User: What surface does this antibody Fv cover on its target, a cell-wall binding lipoprotein from Bacteroidota?

Target: MKKILFASILALSLFSCSENKSQHAPVVENAVDNAESSVSGAIKKNTRYSSREGNLVQEIYLELIKNDKTLQDLDLRIENIQKETETSISEYDDVIQKSETYYNDATVLSGSITDSITKKQIEKEIKASAEKYDVKTQTIRDLIAKIKANRTTLHDQYLVFKIRKTLPEIEKYQKAHPLKTDSLNQFINKQNKLLEELKNLK

Starting Fv: VH: QVQLQESGPGLVKPSETLSLTCTVSGGLVYNFKWSWIRQPPGKGLEWIGYITPSGRTYYNPSLRSRVTISVDTSKNQFSLKLSSVTAADTAVYYCARLQQGRSIFSAALDIWGQGTMVTVSS VL: DIQMTQSPSSLSASVGDRVTITCQASQDILDSLNWYQQKPGKAPKLLIYDADKLHTGVPSRFSGSGSGTDFTFTISSLQPEDIATYYCQQKLFTQITFGLGTKVDIK

Predicted starting complex, target first:
């Protein structure tokens, strides 16, 4: 926060649209100008309109927080816990999936047993082993479901936070870059004059 | 809440690769297992394969040599590639969520896309 | 591979009739059988999972029963909107197999 205000004072002095050189804005005005100028610069720097390029909400957010160590740390911690969540779930999923693969393959092989009594006994043993493992893993299933639900909630709440944080900044940009109607009206008048000339040609 | 939308070309030439994408909305692609199913005109449903959150894939043995299913977490999508297609691969292709049942070994296809017709023709 | 034999392949019944469809697995699949409804030109919808569990939002006239190798799907009182093809499907372990379907029509 203090670092943003200090750096912005120098930058805004150089980019003031109404003034050419030396700019001596009050500290309060420089803080506001720095925030608006910095975010306005990030919006202007977005040189691609394609959805294939980055995300403007994220770009504005990163600019807003670039001198806020607390929010920078939070952003990193959220990124890290999402990666750690993927790893933790993957470890348990891997064991369960290897177990599924084994039971599937054992079942397929048991179908090739020619002695019908032995075949049925082995099929029974496979299913009994699978059912025992299913009971043993009931608690893990509930814990994984909670972890997945929290992953979704964290994703949603952080997106909402970032949108709410950045929405005022796009609104400030829009106010600072009003769409002017007078030049458009003048151009429409030029178009209408040509249309009237064509209509009156013999 | 979770919604699925198939996309891809409706016409594919013989011997080429059929490529489809399923876009997931209202949910995160890495939270669930995802499956592709197809239905030739006037015929029953045929399971193609599924992919798990960890990236493990399981395929119908009759298609296994030609099928690849993958996930793109950055786009919240999963995809199907079926190589060396013939007229027999003409079908409506569905993407679906494979939801674990009561047992860790059972599951059901509880959410389906609308389906996309793919015709294999010269 | 586990084979699913679904019977009958088609049936016609009157509104209000009880309709029964069966599905038989070539091996014990425990309770790992699901039932789907597919209306013409539409994607399938899950009706019943794990043999007898009603999926959210499915009318109570639909039910399922069975375990092991023999499974039954029932519509207690057939309605006009129930014209569809019904599929059973097993998923035990890593493989998924559908029955061939049962087309249900109104007389």
């Amino acid at each position: 926060m203090k670092k943003i205000l200090f750096a912005s004072i120098l930058a805004l002095s150089l980019f003031s649209c109404s003034e050419n050189k030396s700019q001596h804005a009050p500290v309060v005005e420089n803080a506001v100008d720095n925030a608006e100028s910095s975010v306005s610069g990030a919006i202007k720097k977005n040189t691609r309109y394609s959805s294939r390029e980055g995300n403007l909400v994220q770009e504005i957010y990163l600019e807003l927080i670039k001198n806020d160590k607390t929010l920078q740390d939070l952003d990193l911690r959220i990124e890290n816990i999402q990666k750690e969540t993927e790893t933790s779930i993957s470890e348990y999923d891997d064991v369960i999936q290897k177990s599924e693969t084994y039971y599937n393959d054992a079942t397929v092989l048991s179908g090739s047993i020619t002695d019908s009594i032995t075949k049925k006994q082995i099929e029974k043993e496979i299913k009994a082993s699978a059912e025992k493992y299913d009971v043993k893993t009931q608690t893990i299933r509930d814990l994984i479901a909670k972890i997945k639900a929290n992953r979704t909630t964290l994703h949603d709440q952080y997106l909402v936070f970032k949108i709410r944080k950045t929405l005022p900044e796009i609104e400030k940009y829009q106010k600072a870059h009003p769409l002017k109607t007078d030049s458009l009206n003048q151009f429409i008048n030029k178009q209408n004059k040509l249309l009237e000339e064509l209509k009156n040609l013999k | 809440q979770v919604q699925l939308q198939e996309s891809g070309p409706g016409l594919v030439k013989p011997s080429e690769t059929l490529s489809l994408t399923c876009t997931v909305s209202g949910g995160l692609v890495y939270n669930f297992k995802w499956s592709w199913i197809r239905q030739p005109p006037g015929k029953g449903l045929e399971w193609i394969g599924y992919i798990t959150p960890s990236g493990r894939t399981y395929y119908n043995p009759s298609l296994r040599s030609r099928v690849t299913i993958s996930v793109d977490t950055s786009k919240n999508q999963f995809s199907l590639k079926l190589s060396s297609v013939t007229a027999a691969d003409t079908a409506v292709y569905y993407c679906a969520r494979l939801q674990q049942g009561r047992s860790i070994f059972s599951a059901a296809l509880d959410i389906w896309g609308q389906g996309t017709m793919v015709t294999v023709s010269s | 591979d586990i084979q699913m034999t679904q019977s009958p392949s088609s049936l016609s019944a009157s509104v209000g009739d009880r309709v029964t469809i069966t599905c038989q697995a070539s091996q014990d699949i425990l309770d790992s059988l699901n039932w789907y409804q597919q209306k013409p030109g539409k994607a399938p919808k899950l009706l019943i999972y794990d043999a007898d569990k009603l999926h959210t939002g499915v009318p109570s006239r639909f039910s399922g029963s069975g375990s092991g190798t023999d499974f039954t799907f029932t519509i207690s009182s057939l309605q006009p909107e129930d014209i569809a093809t019904y599929y059973c499907q097993q998923k035990l372990f890593t493989q998924i197999t559908f029955g061939l379907g049962t087309k249900v029509d109104i007389k």

Reply: It covers a helical surface, including acidic D93 and D94, a patch around Y103, A130 and Y133, and basic K127 and R151. Binder residues are marked HC (heavy chain) or LC (light chain), unmarked residues are the target's, and numbering is sequential along each chain. All structures and outcomes here are computed, with no binding measured.

User: HC P53→L: keep or toss, binding-wise?

Reply: Keep; predicted binding improves. In CDR-H2, proline only grazes D93, whereas leucine rests against I89 and D93. HC T52 and the HC S54 backbone also gain hydrogen bonds to D93, so longer reach and a freer backbone may both help. This variant becomes the parent sequence.

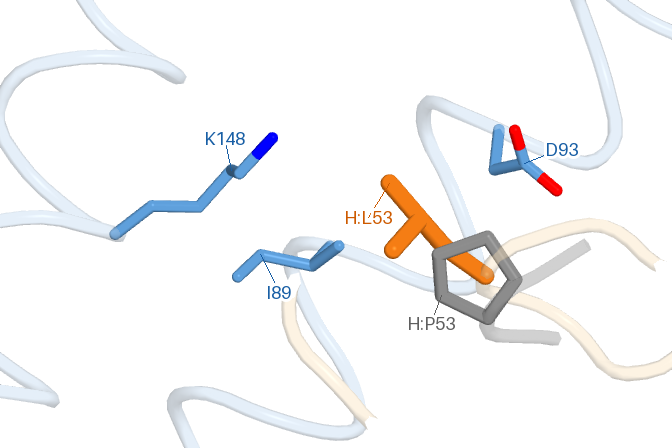
HC P53→L near I89, D93 and K148, with the old side chain gray, the new one orange and target residues blue. Each close-up shows one of several predicted models, with close polar atoms joined by dashes; the text follows the consensus of the predictions, so the two can differ.

User: Is HC T52→N + HC I104→P deleterious to binding?

Reply: Yes, it is predicted to be. Asparagine loses threonine's hydrogen bond to D93. In CDR-H3, proline, which has no amide hydrogen, gives up isoleucine's backbone bond to D134 and its packing on Y133 and T137. Either mutation could be responsible.

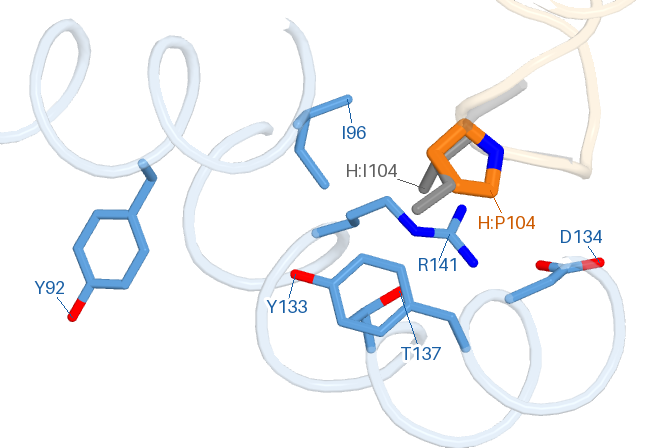
HC I104→P with Y133, D134, T137 and R141.

User: Does HC Y58→Q + LC L92→E give the target a stronger partner than the parent sequence?

Reply: No, a weaker one in the model. Glutamine in CDR-H2 still hydrogen-bonds to T101 but loses tyrosine's packing and backbone bond with Q97. Glutamate in CDR-L3 replaces leucine's packing on K127 with a salt bridge, apparently too little compensation.

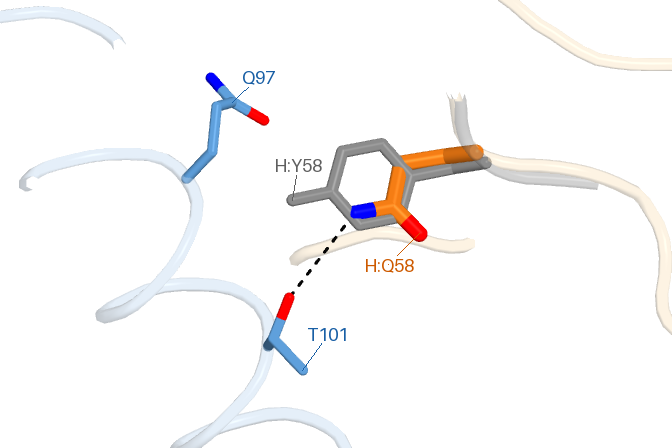
HC Y58→Q with Q97 and T101.

User: Keep or toss LC L92→Y?

Reply: Either; predicted binding is about the same, so the parent sequence stays. Tyrosine makes no lasting target contact, while LC D28 gains a salt bridge to K127. Leucine's packing on that lysine seems dispensable.

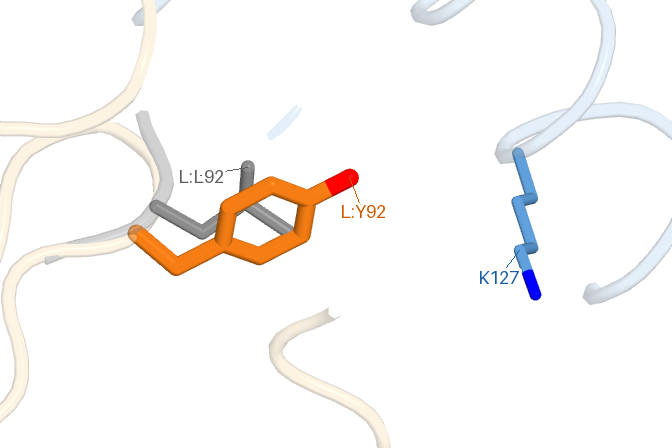
LC L92→Y beside K127.

User: Does HC L28→F harm binding?

Reply: No, it is predicted to be neutral, and leucine stays. Both side chains lie against T152 and H155 from CDR-H1, so the ring finds no new partner.

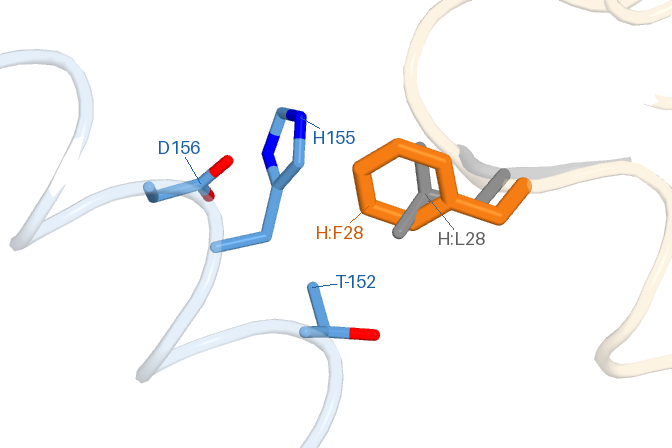
HC L28→F with T152, H155 and D156.

User: Would HC S54→T + HC F105→D make a stronger partner?

Reply: No, a far weaker one by prediction, with no reliable pose. In the parent sequence, HC S54 hydrogen-bonds to D93, and HC F105 of CDR-H3 nestles among S99, E100, Y103, A130, Y133 and D134. Replacing that ring with a negative charge between acidic residues is a plausible cause, though threonine may contribute.

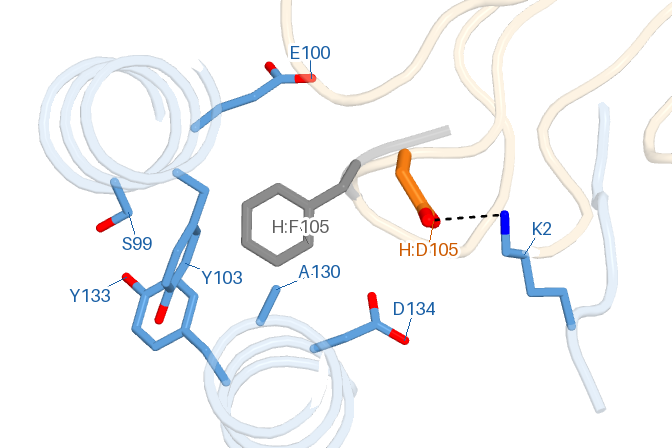
HC F105→D with E100, Y103, A130, Y133 and D134.

User: HC T52→Y: keep or toss?

Reply: Toss; modelled binding worsens. Tyrosine still touches Q97 and reaches E100 with a hydrogen bond, but both it and HC S54 lose their bonds to D93. As with asparagine here, giving up that anchor probably costs binding.

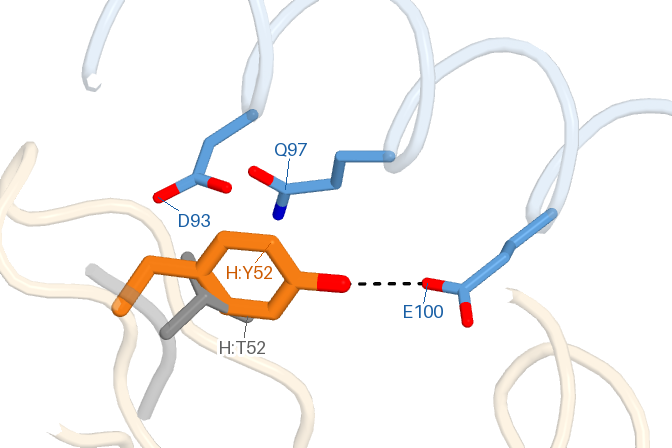
HC T52→Y with D93, Q97 and E100.

User: Is HC L28→I + LC D28→Y deleterious?

Reply: Yes, according to the prediction. Isoleucine keeps H155 and trades T152 for R151. In CDR-L1, tyrosine only brushes K127, where aspartate makes a backbone hydrogen bond and offers a complementary charge. That loss may matter more, but neither mutation is isolated.

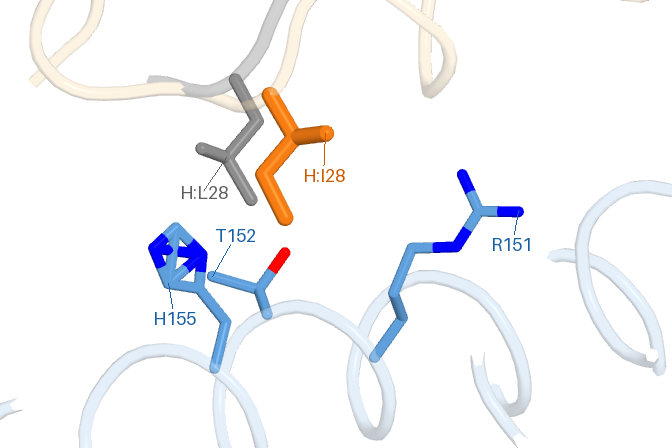
HC L28→I with R151, T152 and H155.

User: Does HC F105→W + LC Q27→K yield a stronger partner?

Reply: Yes, a stronger one in the model, and both mutations enter the parent sequence. Tryptophan keeps phenylalanine's packing except on D134, and adds a hydrogen bond to the A130 backbone, presumably through its ring NH. LC position 27 barely reaches the target before or after, while LC D28 swaps its backbone bond to K127 for a salt bridge. Tryptophan is the likelier contributor, though that is an inference.

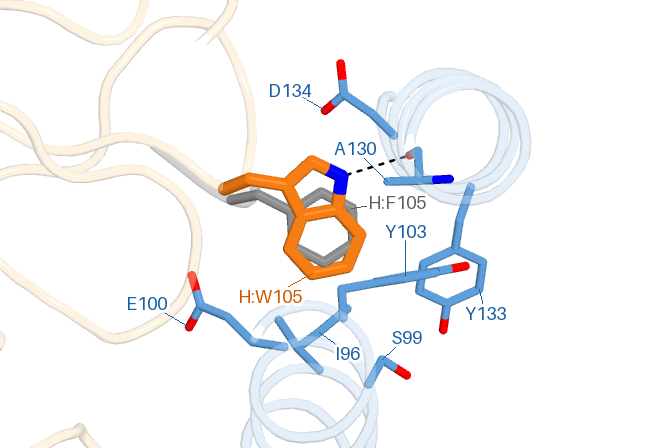
HC F105→W with S99, E100, Y103, A130 and Y133.

User: Keep or toss LC L30→A + LC F93→D?

Reply: Toss; predicted binding worsens sharply, and the pose becomes uncertain. In the parent sequence, LC L30 leans on K127, and LC F93 of CDR-L3 covers E100, Y103, N104 and A130. Both mutations remove nonpolar surface, and aspartate may also be repelled by E100.

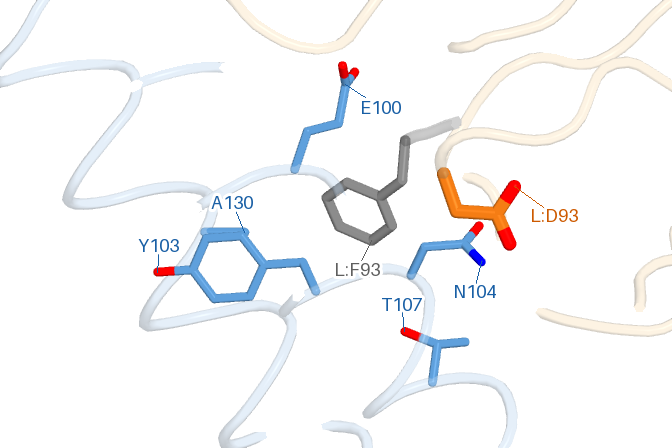
LC F93→D laid onto the parent sequence's pose, with E100, Y103, N104 and A130.

User: Is HC Y30→D + LC L30→V bad for binding?

Reply: No, it is expected to be neutral, and neither is adopted. Aspartate in CDR-H1 keeps tyrosine's contact with R151 and adds a salt bridge and backbone hydrogen bond, while valine meets K127 as leucine does. The contacts don't explain why the extra bonds bring no gain.

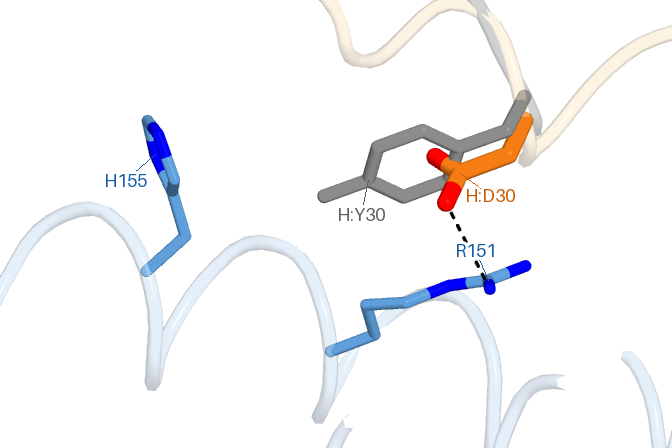
HC Y30→D with R151 and H155.

User: Is HC L28→F + HC N31→M a stronger partner than the parent sequence?

Reply: Yes, it is predicted to be, and both carry forward. Methionine keeps the contacts with K148 and exchanges asparagine's hydrogen bond to T152 for packing on R151; its flexible, nonpolar chain suits the hydrocarbon stems of these basic residues. Phenylalanine moves from T152 to R151, retaining H155, and HC Y30 now packs against E86 and I89. Phenylalanine alone is neutral in an earlier parent sequence, which suggests methionine or the combination matters.

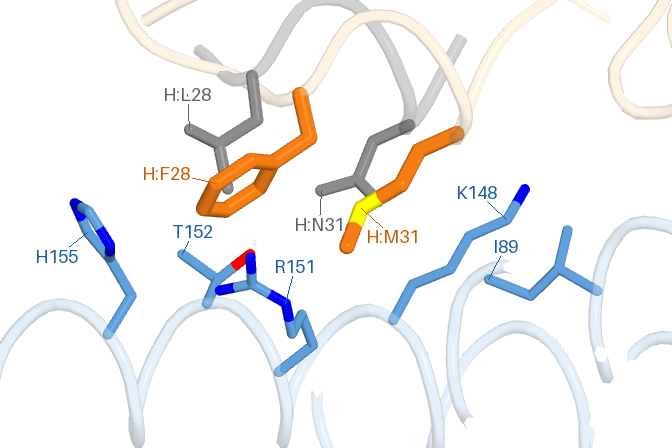
HC L28→F + HC N31→M with K148, R151, T152 and H155.

User: HC S54→P: keep or toss?

Reply: Toss; computed binding worsens. Serine touches S90, D93 and D94, bonding to D93 through both side chain and backbone. Proline can donate neither bond and retains only S90. HC T52 and HC L53 lose their D93 bonds too, suggesting that the loop grips as a unit.

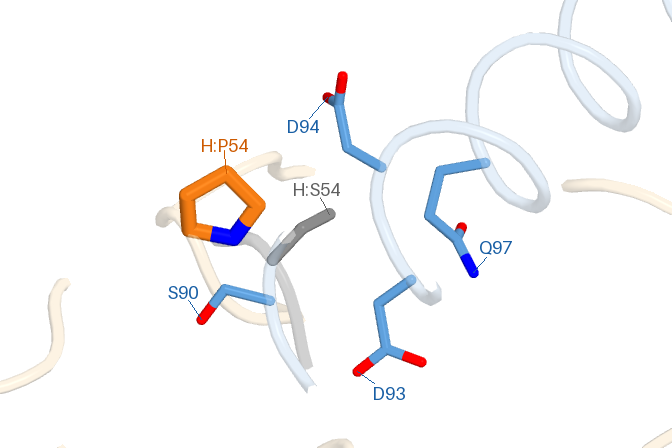
HC S54→P with S90, D93, D94 and Q97.

User: Does HC S103→T + LC L30→I hurt binding?

Reply: No, it is neutral in the model, so the parent sequence stands. Threonine in CDR-H3 rests on D134, which serine only skims, and isoleucine preserves leucine's contact with K127. These conservative mutations change little.

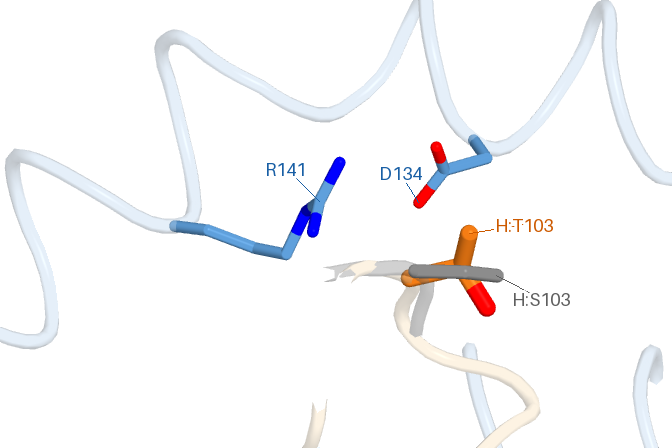
HC S103→T with D134 and R141.

User: Would the target find a stronger partner in HC F28→N + HC I104→W?

Reply: No, a weaker one is predicted. Asparagine gives up the ring's packing on R151 and H155. Tryptophan keeps isoleucine's contacts and spreads onto I96, S99, E100, Y103 and the A130 backbone, but HC W105 loses S99 and E100. The neighboring tryptophans may compete for space, although the CDR-H1 loss could also explain the result.

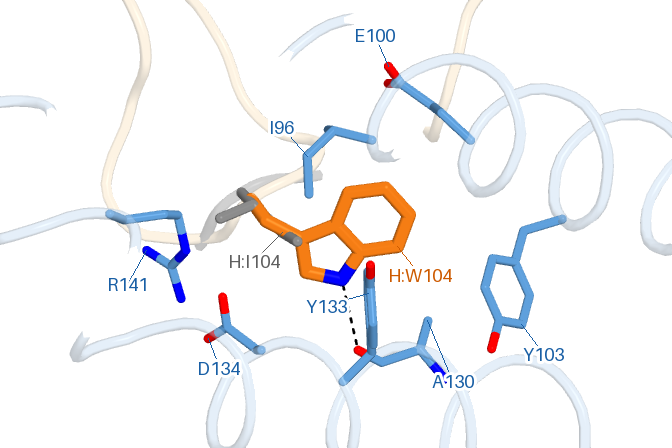
HC I104→W with I96, E100, Y103, Y133 and D134.

User: Keep or toss HC S54→Y + HC W105→F?

Reply: Toss; predicted binding is much worse. Tyrosine lies against I89, S90 and D93 without serine's hydrogen bonds, and HC L53 loses its D93 bond as well. Phenylalanine forfeits S99 and the bond to A130. Since earlier parent sequences accommodate phenylalanine, the disrupted CDR-H2 probably accounts for part of the drop.

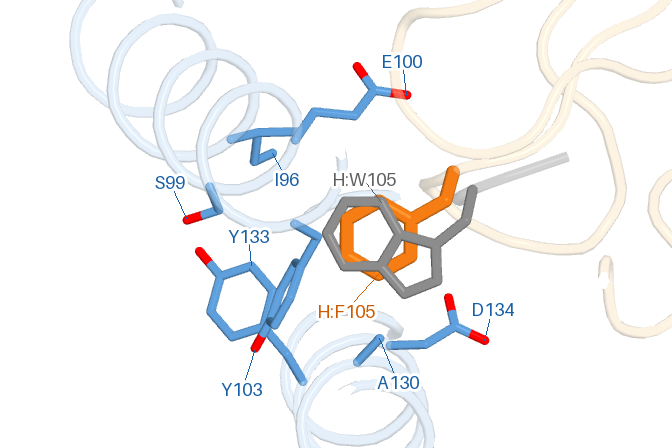
HC W105→F with S99, Y103, A130 and Y133.

User: Which design is best overall, and what does this target want?

Reply: The best carries HC L28→F + HC N31→M + HC P53→L + HC F105→W + LC Q27→K. It has a confidently modelled interface and is predicted to bind far better than the start.

Final Fv: VH: QVQLQESGPGLVKPSETLSLTCTVSGGFVYMFKWSWIRQPPGKGLEWIGYITLSGRTYYNPSLRSRVTISVDTSKNQFSLKLSSVTAADTAVYYCARLQQGRSIWSAALDIWGQGTMVTVSS VL: DIQMTQSPSSLSASVGDRVTITCQASKDILDSLNWYQQKPGKAPKLLIYDADKLHTGVPSRFSGSGSGTDFTFTISSLQPEDIATYYCQQKLFTQITFGLGTKVDIK

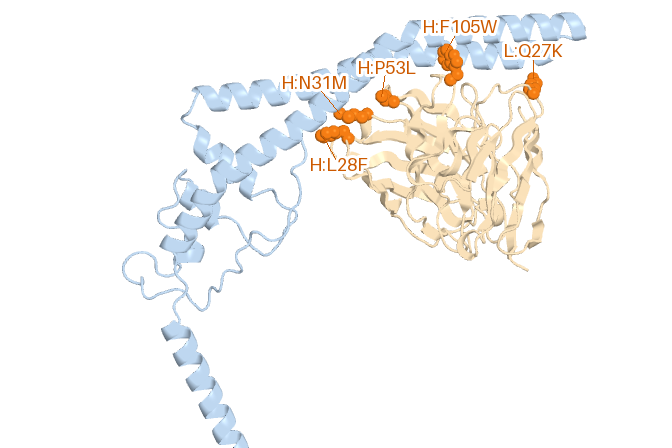
The final complex, with the target pale blue, the binder pale orange and side chains that differ from the start as orange spheres.

The predictions favor small hydroxyl side chains at HC 52 and 54 to hydrogen-bond with D93, with leucine between them reaching I89. They favor aromatics over the Y103 and A130 patch, tryptophan at HC 105 and phenylalanine at LC 93, alongside isoleucine at HC 104 with its backbone bond to D134. Around K148, R151 and H155, they favor nonpolar side chains at HC 28 and 31. HC Y58 at Q97 and T101, and LC D28 at K127, appear worth retaining, while LC 30 tolerates leucine, valine or isoleucine.

They argue against acids in place of the central aromatics, proline where the backbone donates a hydrogen bond, and bulky rings at HC 52, 54 or 104, though several of these lessons rest on paired mutations. An extra salt bridge does not reliably improve predicted binding.